Scientist: The target is the melibiose operon regulatory protein from Terrisporobacter petrolearius, possibly just one domain of it: MVEIFKDEYGVTLSEYVGNLRLEEAKRLLSDTNDEIIDIAYSIGFGGLSSFYRFFKNSTGLSPAAYRKEHRE

The starting nanobody, numbered sequentially, is: QVQLQESGGGLVQPGGSLRLSCAASGRSISRDNVSWFRQAPGKEREFVAVAWGAVGLTFYADSVQGRFTVSRDDAKNTVYLQMNSLKPEDTAVYYCAIIGFGGNYGSRSYWGQGTQVTVSA

Backbone model:
Amino acid sequence: MVEIFKDEYGVTLSEYVGNLRLEEAKRLLSDTNDEIIDIAYSIGFGGLSSFYRFFKNSTGLSPAAYRKEHRE
Amino acid sequence: QVQLQESGGGLVQPGGSLRLSCAASGRSISRDNVSWFRQAPGKEREFVAVAWGAVGLTFYADSVQGRFTVSRDDAKNTVYLQMNSLKPEDTAVYYCAIIGFGGNYGSRSYWGQGTQVTVSA
Repeated sequence: MVEIFKDEYGVTLSEYVGNLRLEEAKRLLSDTNDEIIDIAYSIGFGGLSSFYRFFKNSTGLSPAAYRKEHRE
Repeated sequence: QVQLQESGGGLVQPGGSLRLSCAASGRSISRDNVSWFRQAPGKEREFVAVAWGAVGLTFYADSVQGRFTVSRDDAKNTVYLQMNSLKPEDTAVYYCAIIGFGGNYGSRSYWGQGTQVTVSA
């Protein structure tokens, strides 16, 4: 399953899901005033710690810092 | 704009089942991620499940994993929450929501009015 997906699309299923989560997180952080915990849950994280780690590893910024820099 | 209306709540015995519906009107929600939340009296709102619109992904809170199933019927513009093996701890008002629902500018979140689920113990 994972191997077939990678051959077809050039990324693992896990990488694909991670990319979708990241793009949605960025949109919600920049476009809404929703609580960061609600955002994290809505994209499938079990809590703030895992979401903060994921987001910072992916963008170099915490979700809060990203929101502050990209509000508009 | 979109309006969300929950239905299907009620009183049920422990171990029982209920199916909640979240019907949307105003525009199609087929591309939107629809979340279920719940809130018990005196507690903070808790995430339950989410059904992603553009891809067939679903995610669940640990407390409901294996007992609850979220699904979509895009032809009816409706999202469902099937709740099995209900426990008294599941007692709450259940809300569906689209977090960051994007029309054009200034994306906003839409919440339903809520439906009461009571599991008698």

Colleague: Every structure here is computed, and every statement about binding comes from a predicted interface score rather than a measurement.

Scientist: What do p.Trp52Tyr and p.Leu57Lys do in the binder's CDR2?

Colleague: Predicted binding is reduced. They shrink an aromatic ring system and replace a hydrophobic side chain with a charged one. Neither the start nor this variant docks reliably, so contacts cannot explain the result.

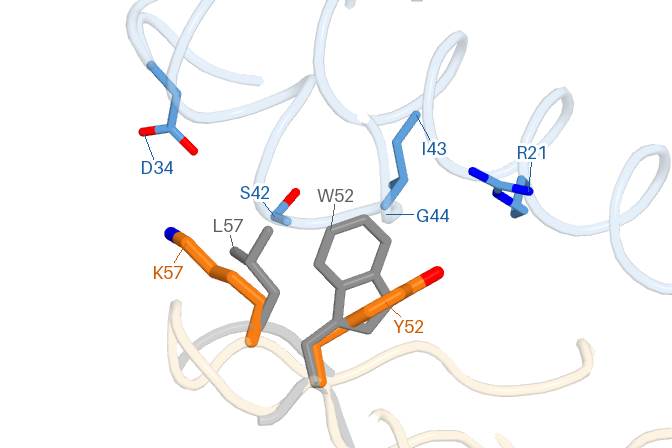
Changes p.Trp52Tyr and p.Leu57Lys near target Arg21, Ser42 and Ile43, with old side chains gray, new ones orange and target residues blue. The close-ups each come from a single predicted structure, whose polar contacts are dashed; the description keeps to bonds found in a majority of the models.

Scientist: And p.Trp52Tyr alone?

Colleague: It is inferior to the start by the score. The placement remains uncertain, but tyrosine is evidently no substitute for tryptophan in this background.

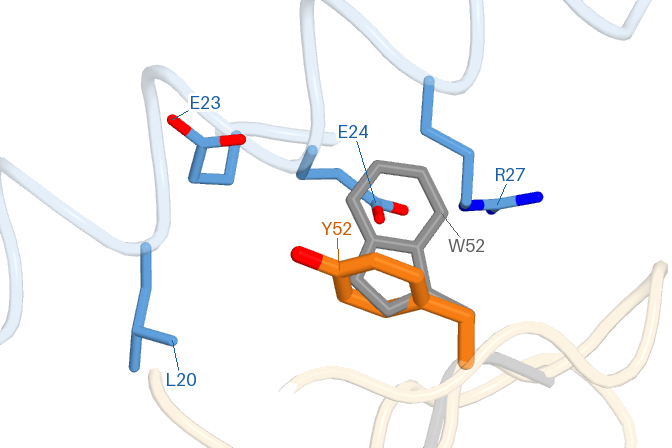
Change p.Trp52Tyr near target Leu20, Glu23, Glu24 and Arg27.

Scientist: What about p.Ser107Asp in CDR3?

Colleague: The predicted effect is negative. A small hydroxyl side chain becomes an acid, with no dependable pose to show what it meets.

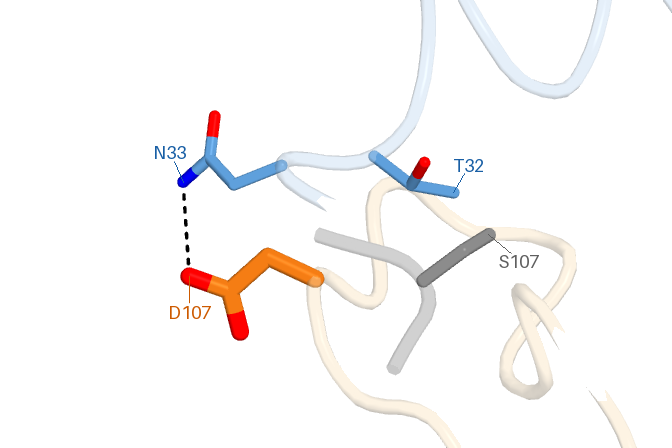
Change p.Ser107Asp near target Thr32 and Asn33.

Scientist: How does p.Gly100Leu, in the same loop, fare?

Colleague: The modelled interaction gets weaker. Leucine adds bulk and restricts the backbone, which might hinder the loop, though the docking is too uncertain to tell.

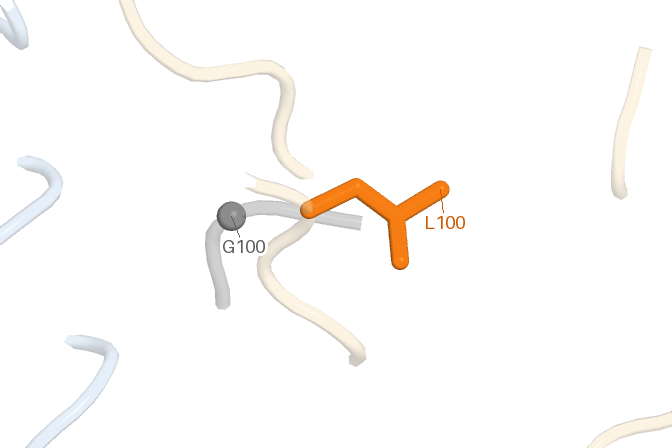
Change p.Gly100Leu, with no target residue close enough to draw.

Scientist: Suppose we combine p.Val55Trp and p.Phe59Asp in CDR2 with p.Gly100Asp.

Colleague: That is computed to be unfavorable. It adds a large ring at one site and acids at two others. The binder still has no settled position, and the changes cannot be judged separately.

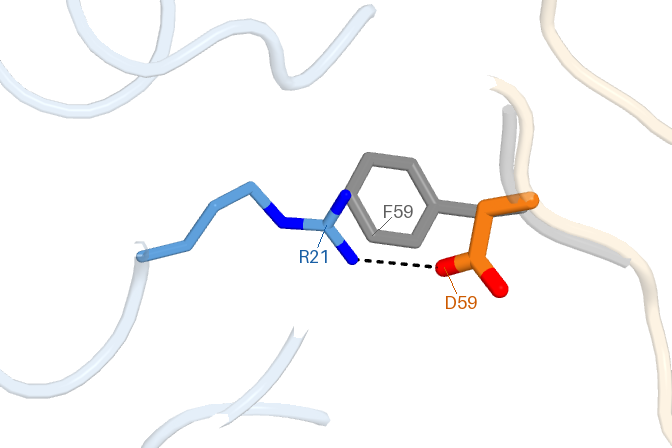
Change p.Phe59Asp near target Arg21.

Scientist: And p.Gly100Val with p.Ser109Gln, both in CDR3?

Colleague: Predicted binding is reduced. Both side chains grow, but no trustworthy interface emerges to explain why. The starting sequence remains the current lead.

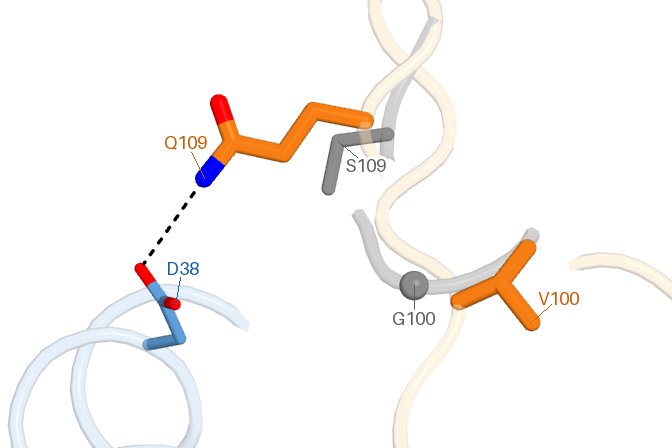
Changes p.Gly100Val and p.Ser109Gln near target Asp38.

Scientist: What does p.Ile99Phe do in CDR3?

Colleague: The modelled interaction gets stronger, and this becomes the current lead. A credible pose now appears, with Phe99 against Asp38 and Tyr41 on a target helix. Its ring plausibly reaches the tyrosine better than isoleucine, which branches close to the backbone.

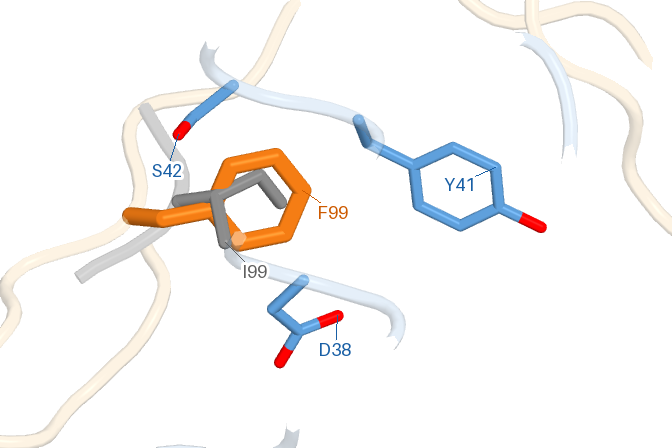
Change p.Ile99Phe near target Asp38, Tyr41 and Ser42.

Scientist: Keeping Phe99, what happens with p.Trp52Leu, p.Phe59Trp and p.Ser107Asn?

Colleague: The predicted effect is strongly negative, and the pose becomes unreliable. In the current lead, Trp52 rests against target Arg21, Glu24 and Ile43, while Phe59 covers target Val17, Arg21 and Gly44. Ser107 hydrogen-bonds to target Asp34. Flat rings suit the nonpolar stretches of arginine and glutamate, so resizing these two may spoil the fit, but all three changes are suspects.

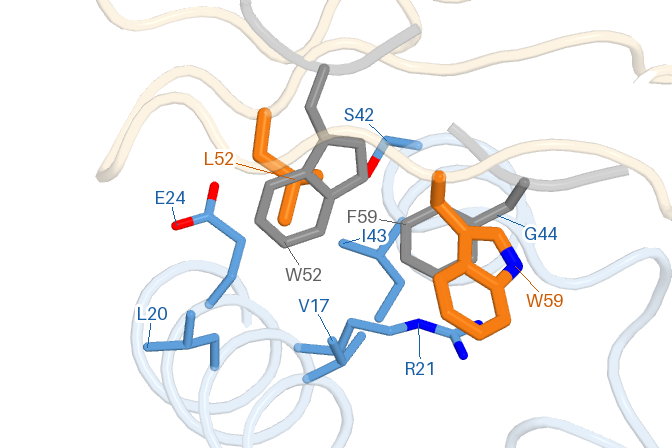
Changes p.Phe59Trp and p.Trp52Leu near target Val17, Arg21, Glu24, Ile43 and Gly44.

Scientist: How about p.Leu57Phe, p.Phe59Tyr and p.Gly100Asn?

Colleague: That variant is far inferior by the score and has no convincing placement. In the current lead, Leu57 and Phe59 share target Val17, and Gly100 grazes target Asp34. A larger residue and an added hydroxyl could crowd the hydrophobic patch, or asparagine could disturb CDR3.

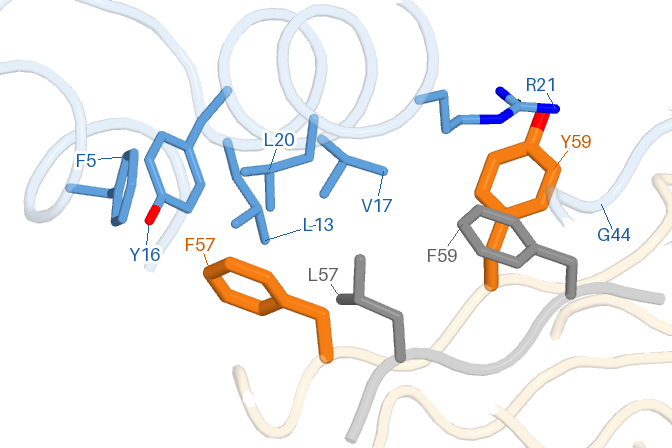
Changes p.Leu57Phe and p.Phe59Tyr near target Val17, Leu20, Arg21 and Gly44.

Scientist: What comes of p.Tyr105Asn and p.Ser109Arg in CDR3?

Colleague: Predicted binding is improved, and both enter the current lead. Ser109 had no lasting contact, whereas Arg109 lies against target Asp38 and forms a salt bridge with it. Position 105 has no stable contact before or after. The gain comes even though binder Phe101 loses its packing against target Asp34, Asp38 and Ile39. The new charge pair is the likeliest reason, although it is not tested alone.

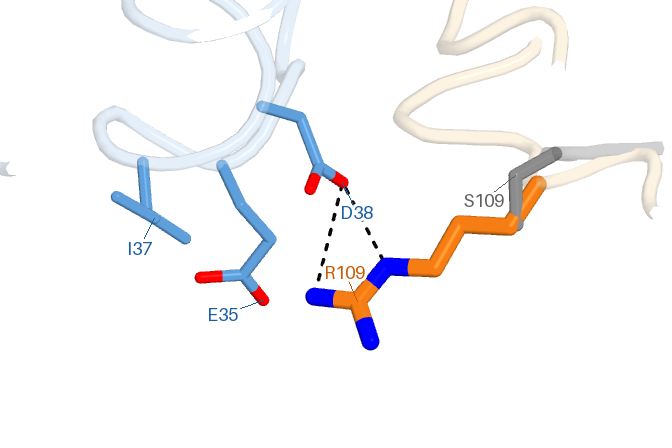
Change p.Ser109Arg near target Glu35, Ile37 and Asp38.

Scientist: And p.Phe101Tyr, p.Gly102Ser and p.Ser107Arg on that background?

Colleague: They are computed to be unfavorable. Positions 101 and 102 only brush the target either way. Ser107, however, sat against target Asp34 and hydrogen-bonded to the Glu35 backbone and to Asp38, while Arg107 merely skims Asp34. Binder Arg109 gains a salt bridge to target Glu35, but that apparently does not compensate. A short hydroxyl side chain may fit this spot better than a long cation, even among acids.

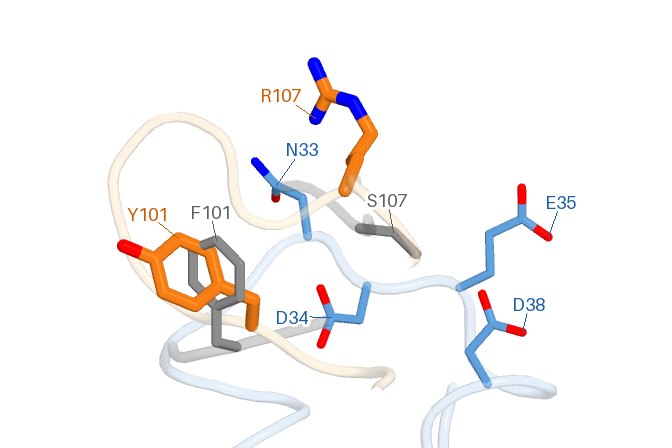
Changes p.Phe101Tyr and p.Ser107Arg near target Asn33, Asp34, Glu35 and Asp38.

Scientist: What about p.Ala54Gly in CDR2, with p.Phe99Leu and p.Asn104Gly in CDR3?

Colleague: This variant is superior by the score and becomes the current lead. Leu99 keeps the packing against target Asp38 and Tyr41, so an aromatic ring is not required there. Position 54 still makes no persistent contact, and Gly104 gains only a light touch on target Asn33. The glycines might let the loops relax, but these contacts do not account for the gain.

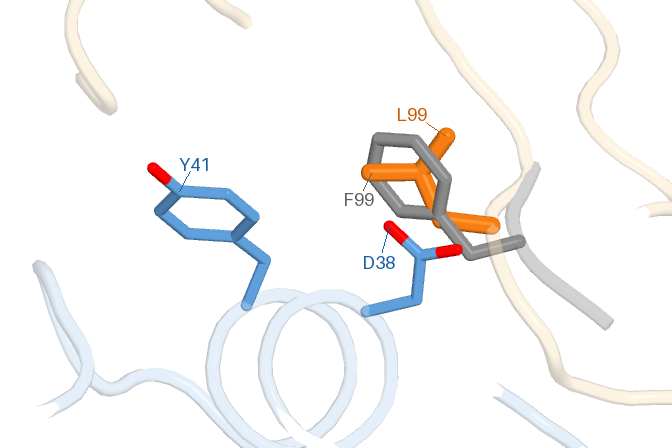
Change p.Phe99Leu near target Asp38 and Tyr41.

Scientist: Now take p.Ser35Phe in CDR1, with p.Phe59Gly and p.Asn105Ile.

Colleague: The modelled interaction gets much weaker, and the docking turns uncertain. Glycine removes the ring that covered target Val17, Arg21 and Gly44. Ser35 lay at the edge of target Tyr41 and Ser42, where phenylalanine may not fit, and Asn105 only grazed target Asn33. Lost packing and crowding are both plausible causes.

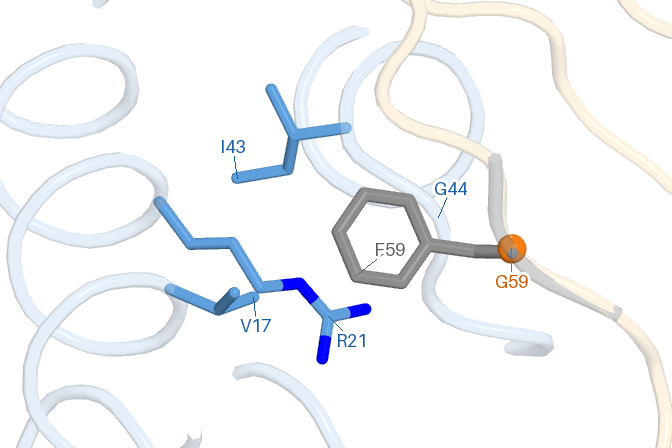
Change p.Phe59Gly, laid onto the earlier pose, near target Val17, Arg21, Ile43 and Gly44.

Scientist: What do p.Trp52Gly and p.Phe59Glu do together?

Colleague: Predicted binding is sharply reduced, with no reliable pose left. Both rings that lay against target Arg21 are gone. Glutamate could in principle pair with that arginine, but the result suggests that charge cannot replace the broad packing that also reached target Val17, Glu24, Ile43 and Gly44.

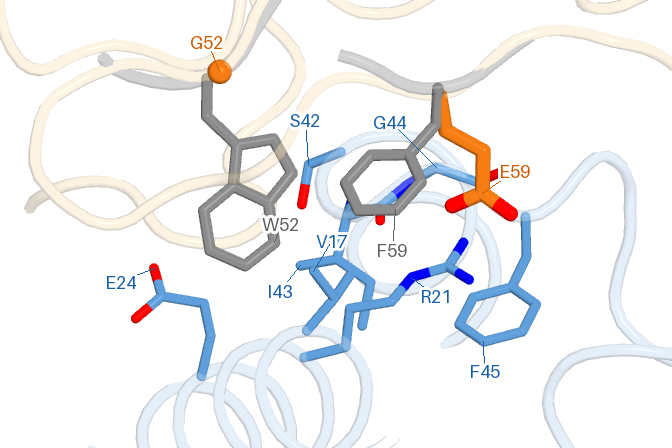
Changes p.Phe59Glu and p.Trp52Gly, laid onto the earlier pose, near target Val17, Arg21, Glu24 and Ile43.

Scientist: And p.Leu99Val, p.Gly100Ser and p.Arg109Lys?

Colleague: The predicted effect is negative. Val99 still meets target Asp38 but no longer reaches Tyr41, and Ser100 loses glycine's slight contact with target Asp34 and Asp38. Lys109 keeps the Asp38 salt bridge and adds one to target Glu35. Binder Trp52 also picks up target Leu20, and Phe101 packs against target Asp34 and Asp38. Those additions do not rescue the variant, perhaps because the Tyr41 contact or the glycine matters more.

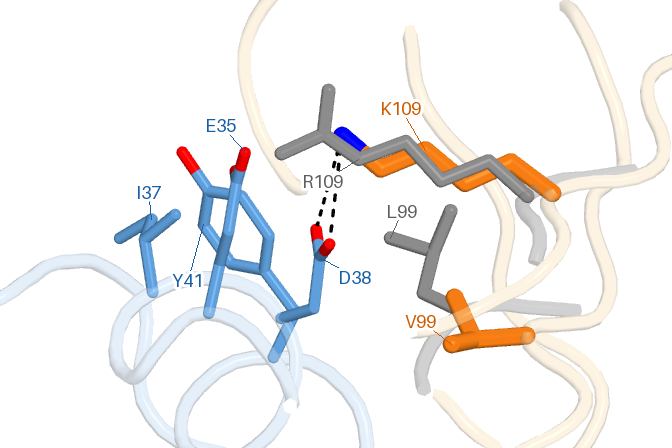
Changes p.Arg109Lys and p.Leu99Val near target Glu35, Ile37, Asp38 and Tyr41.

Scientist: How does p.Gly100Asp fare by itself in the current lead?

Colleague: It is computed to be highly unfavorable. Asp100 makes no lasting contact where glycine skimmed target Asp34 and Asp38. Binder Leu99 loses target Tyr41 and Leu57 loses target Leu20, although framework Phe47 gains target Phe45. Repulsion between acids may contribute, but variants with neutral replacements also scored lower, which suggests that the loop needs glycine's small size or flexibility.

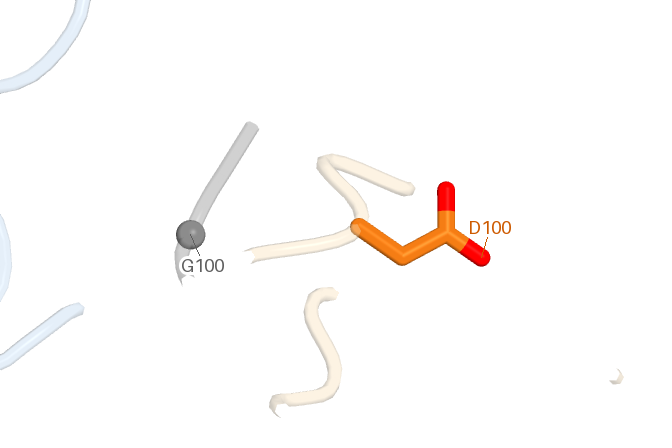
Change p.Gly100Asp, with no target residue close enough to draw.

Scientist: What about p.Ser35Trp, p.Phe59Glu and p.Gly100Tyr?

Colleague: The combination is far inferior by the score and cannot be placed with confidence. Large rings replace small residues beside target Tyr41 and Ser42 and beside Asp34 and Asp38, while an acid replaces the ring over target Val17, Arg21 and Gly44. Any of these could disrupt the fit.

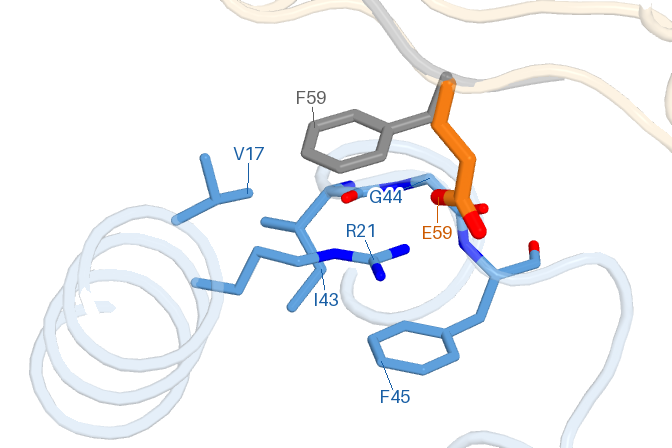
Change p.Phe59Glu, laid onto the earlier pose, near target Val17, Arg21, Gly44 and Phe45.

Scientist: Which design is best overall?

Colleague: The one carrying p.Ala54Gly, p.Ile99Leu (by way of phenylalanine), p.Asn104Gly, p.Tyr105Asn and p.Ser109Arg. Its predicted binding is greatly improved over the start, though the modelled interface is only moderately confident. Its sequence is: QVQLQESGGGLVQPGGSLRLSCAASGRSISRDNVSWFRQAPGKEREFVAVAWGGVGLTFYADSVQGRFTVSRDDAKNTVYLQMNSLKPEDTAVYYCAILGFGGGNGSRRYWGQGTQVTVSA

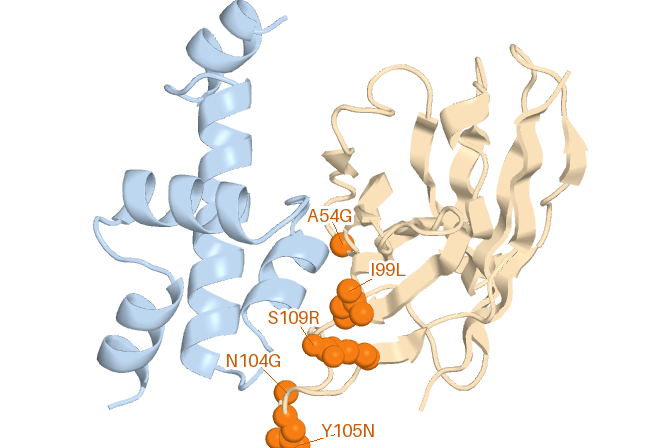
The final complex, with the target pale blue, the binder pale orange and side chains that differ from the start as orange spheres.

Scientist: So what does this target want from a binder?

Colleague: The predictions favor hydrophobic cover across its helices, with a positive charge beside it. In CDR2, that means Trp52 against target Arg21, Glu24 and Ile43, Leu57 against Val17 and Leu20, and Phe59 against Val17, Arg21 and Gly44.

Target Tyr41 is a second focus. It meets the binder's framework Phe37 and Phe47, the latter also covering target Gly44 and Gly46. Binder position 99 does best with leucine or phenylalanine, which reach both Tyr41 and Asp38. Arg109 supplies the salt bridge to target Asp38. Binder Asn33 hydrogen-bonds to the backbone of target Ser42, and Phe101 rests on target Leu28.

The predictions favor keeping binder Gly100 and a small serine at 35 and 107. They disfavor acids at 100 and 107, a side chain at 99 too short to reach target Tyr41, and replacing the rings at 52 and 59. The evidence for 35, 57 and 59, and for valine at 99, comes only from combined changes, so those preferences are less certain.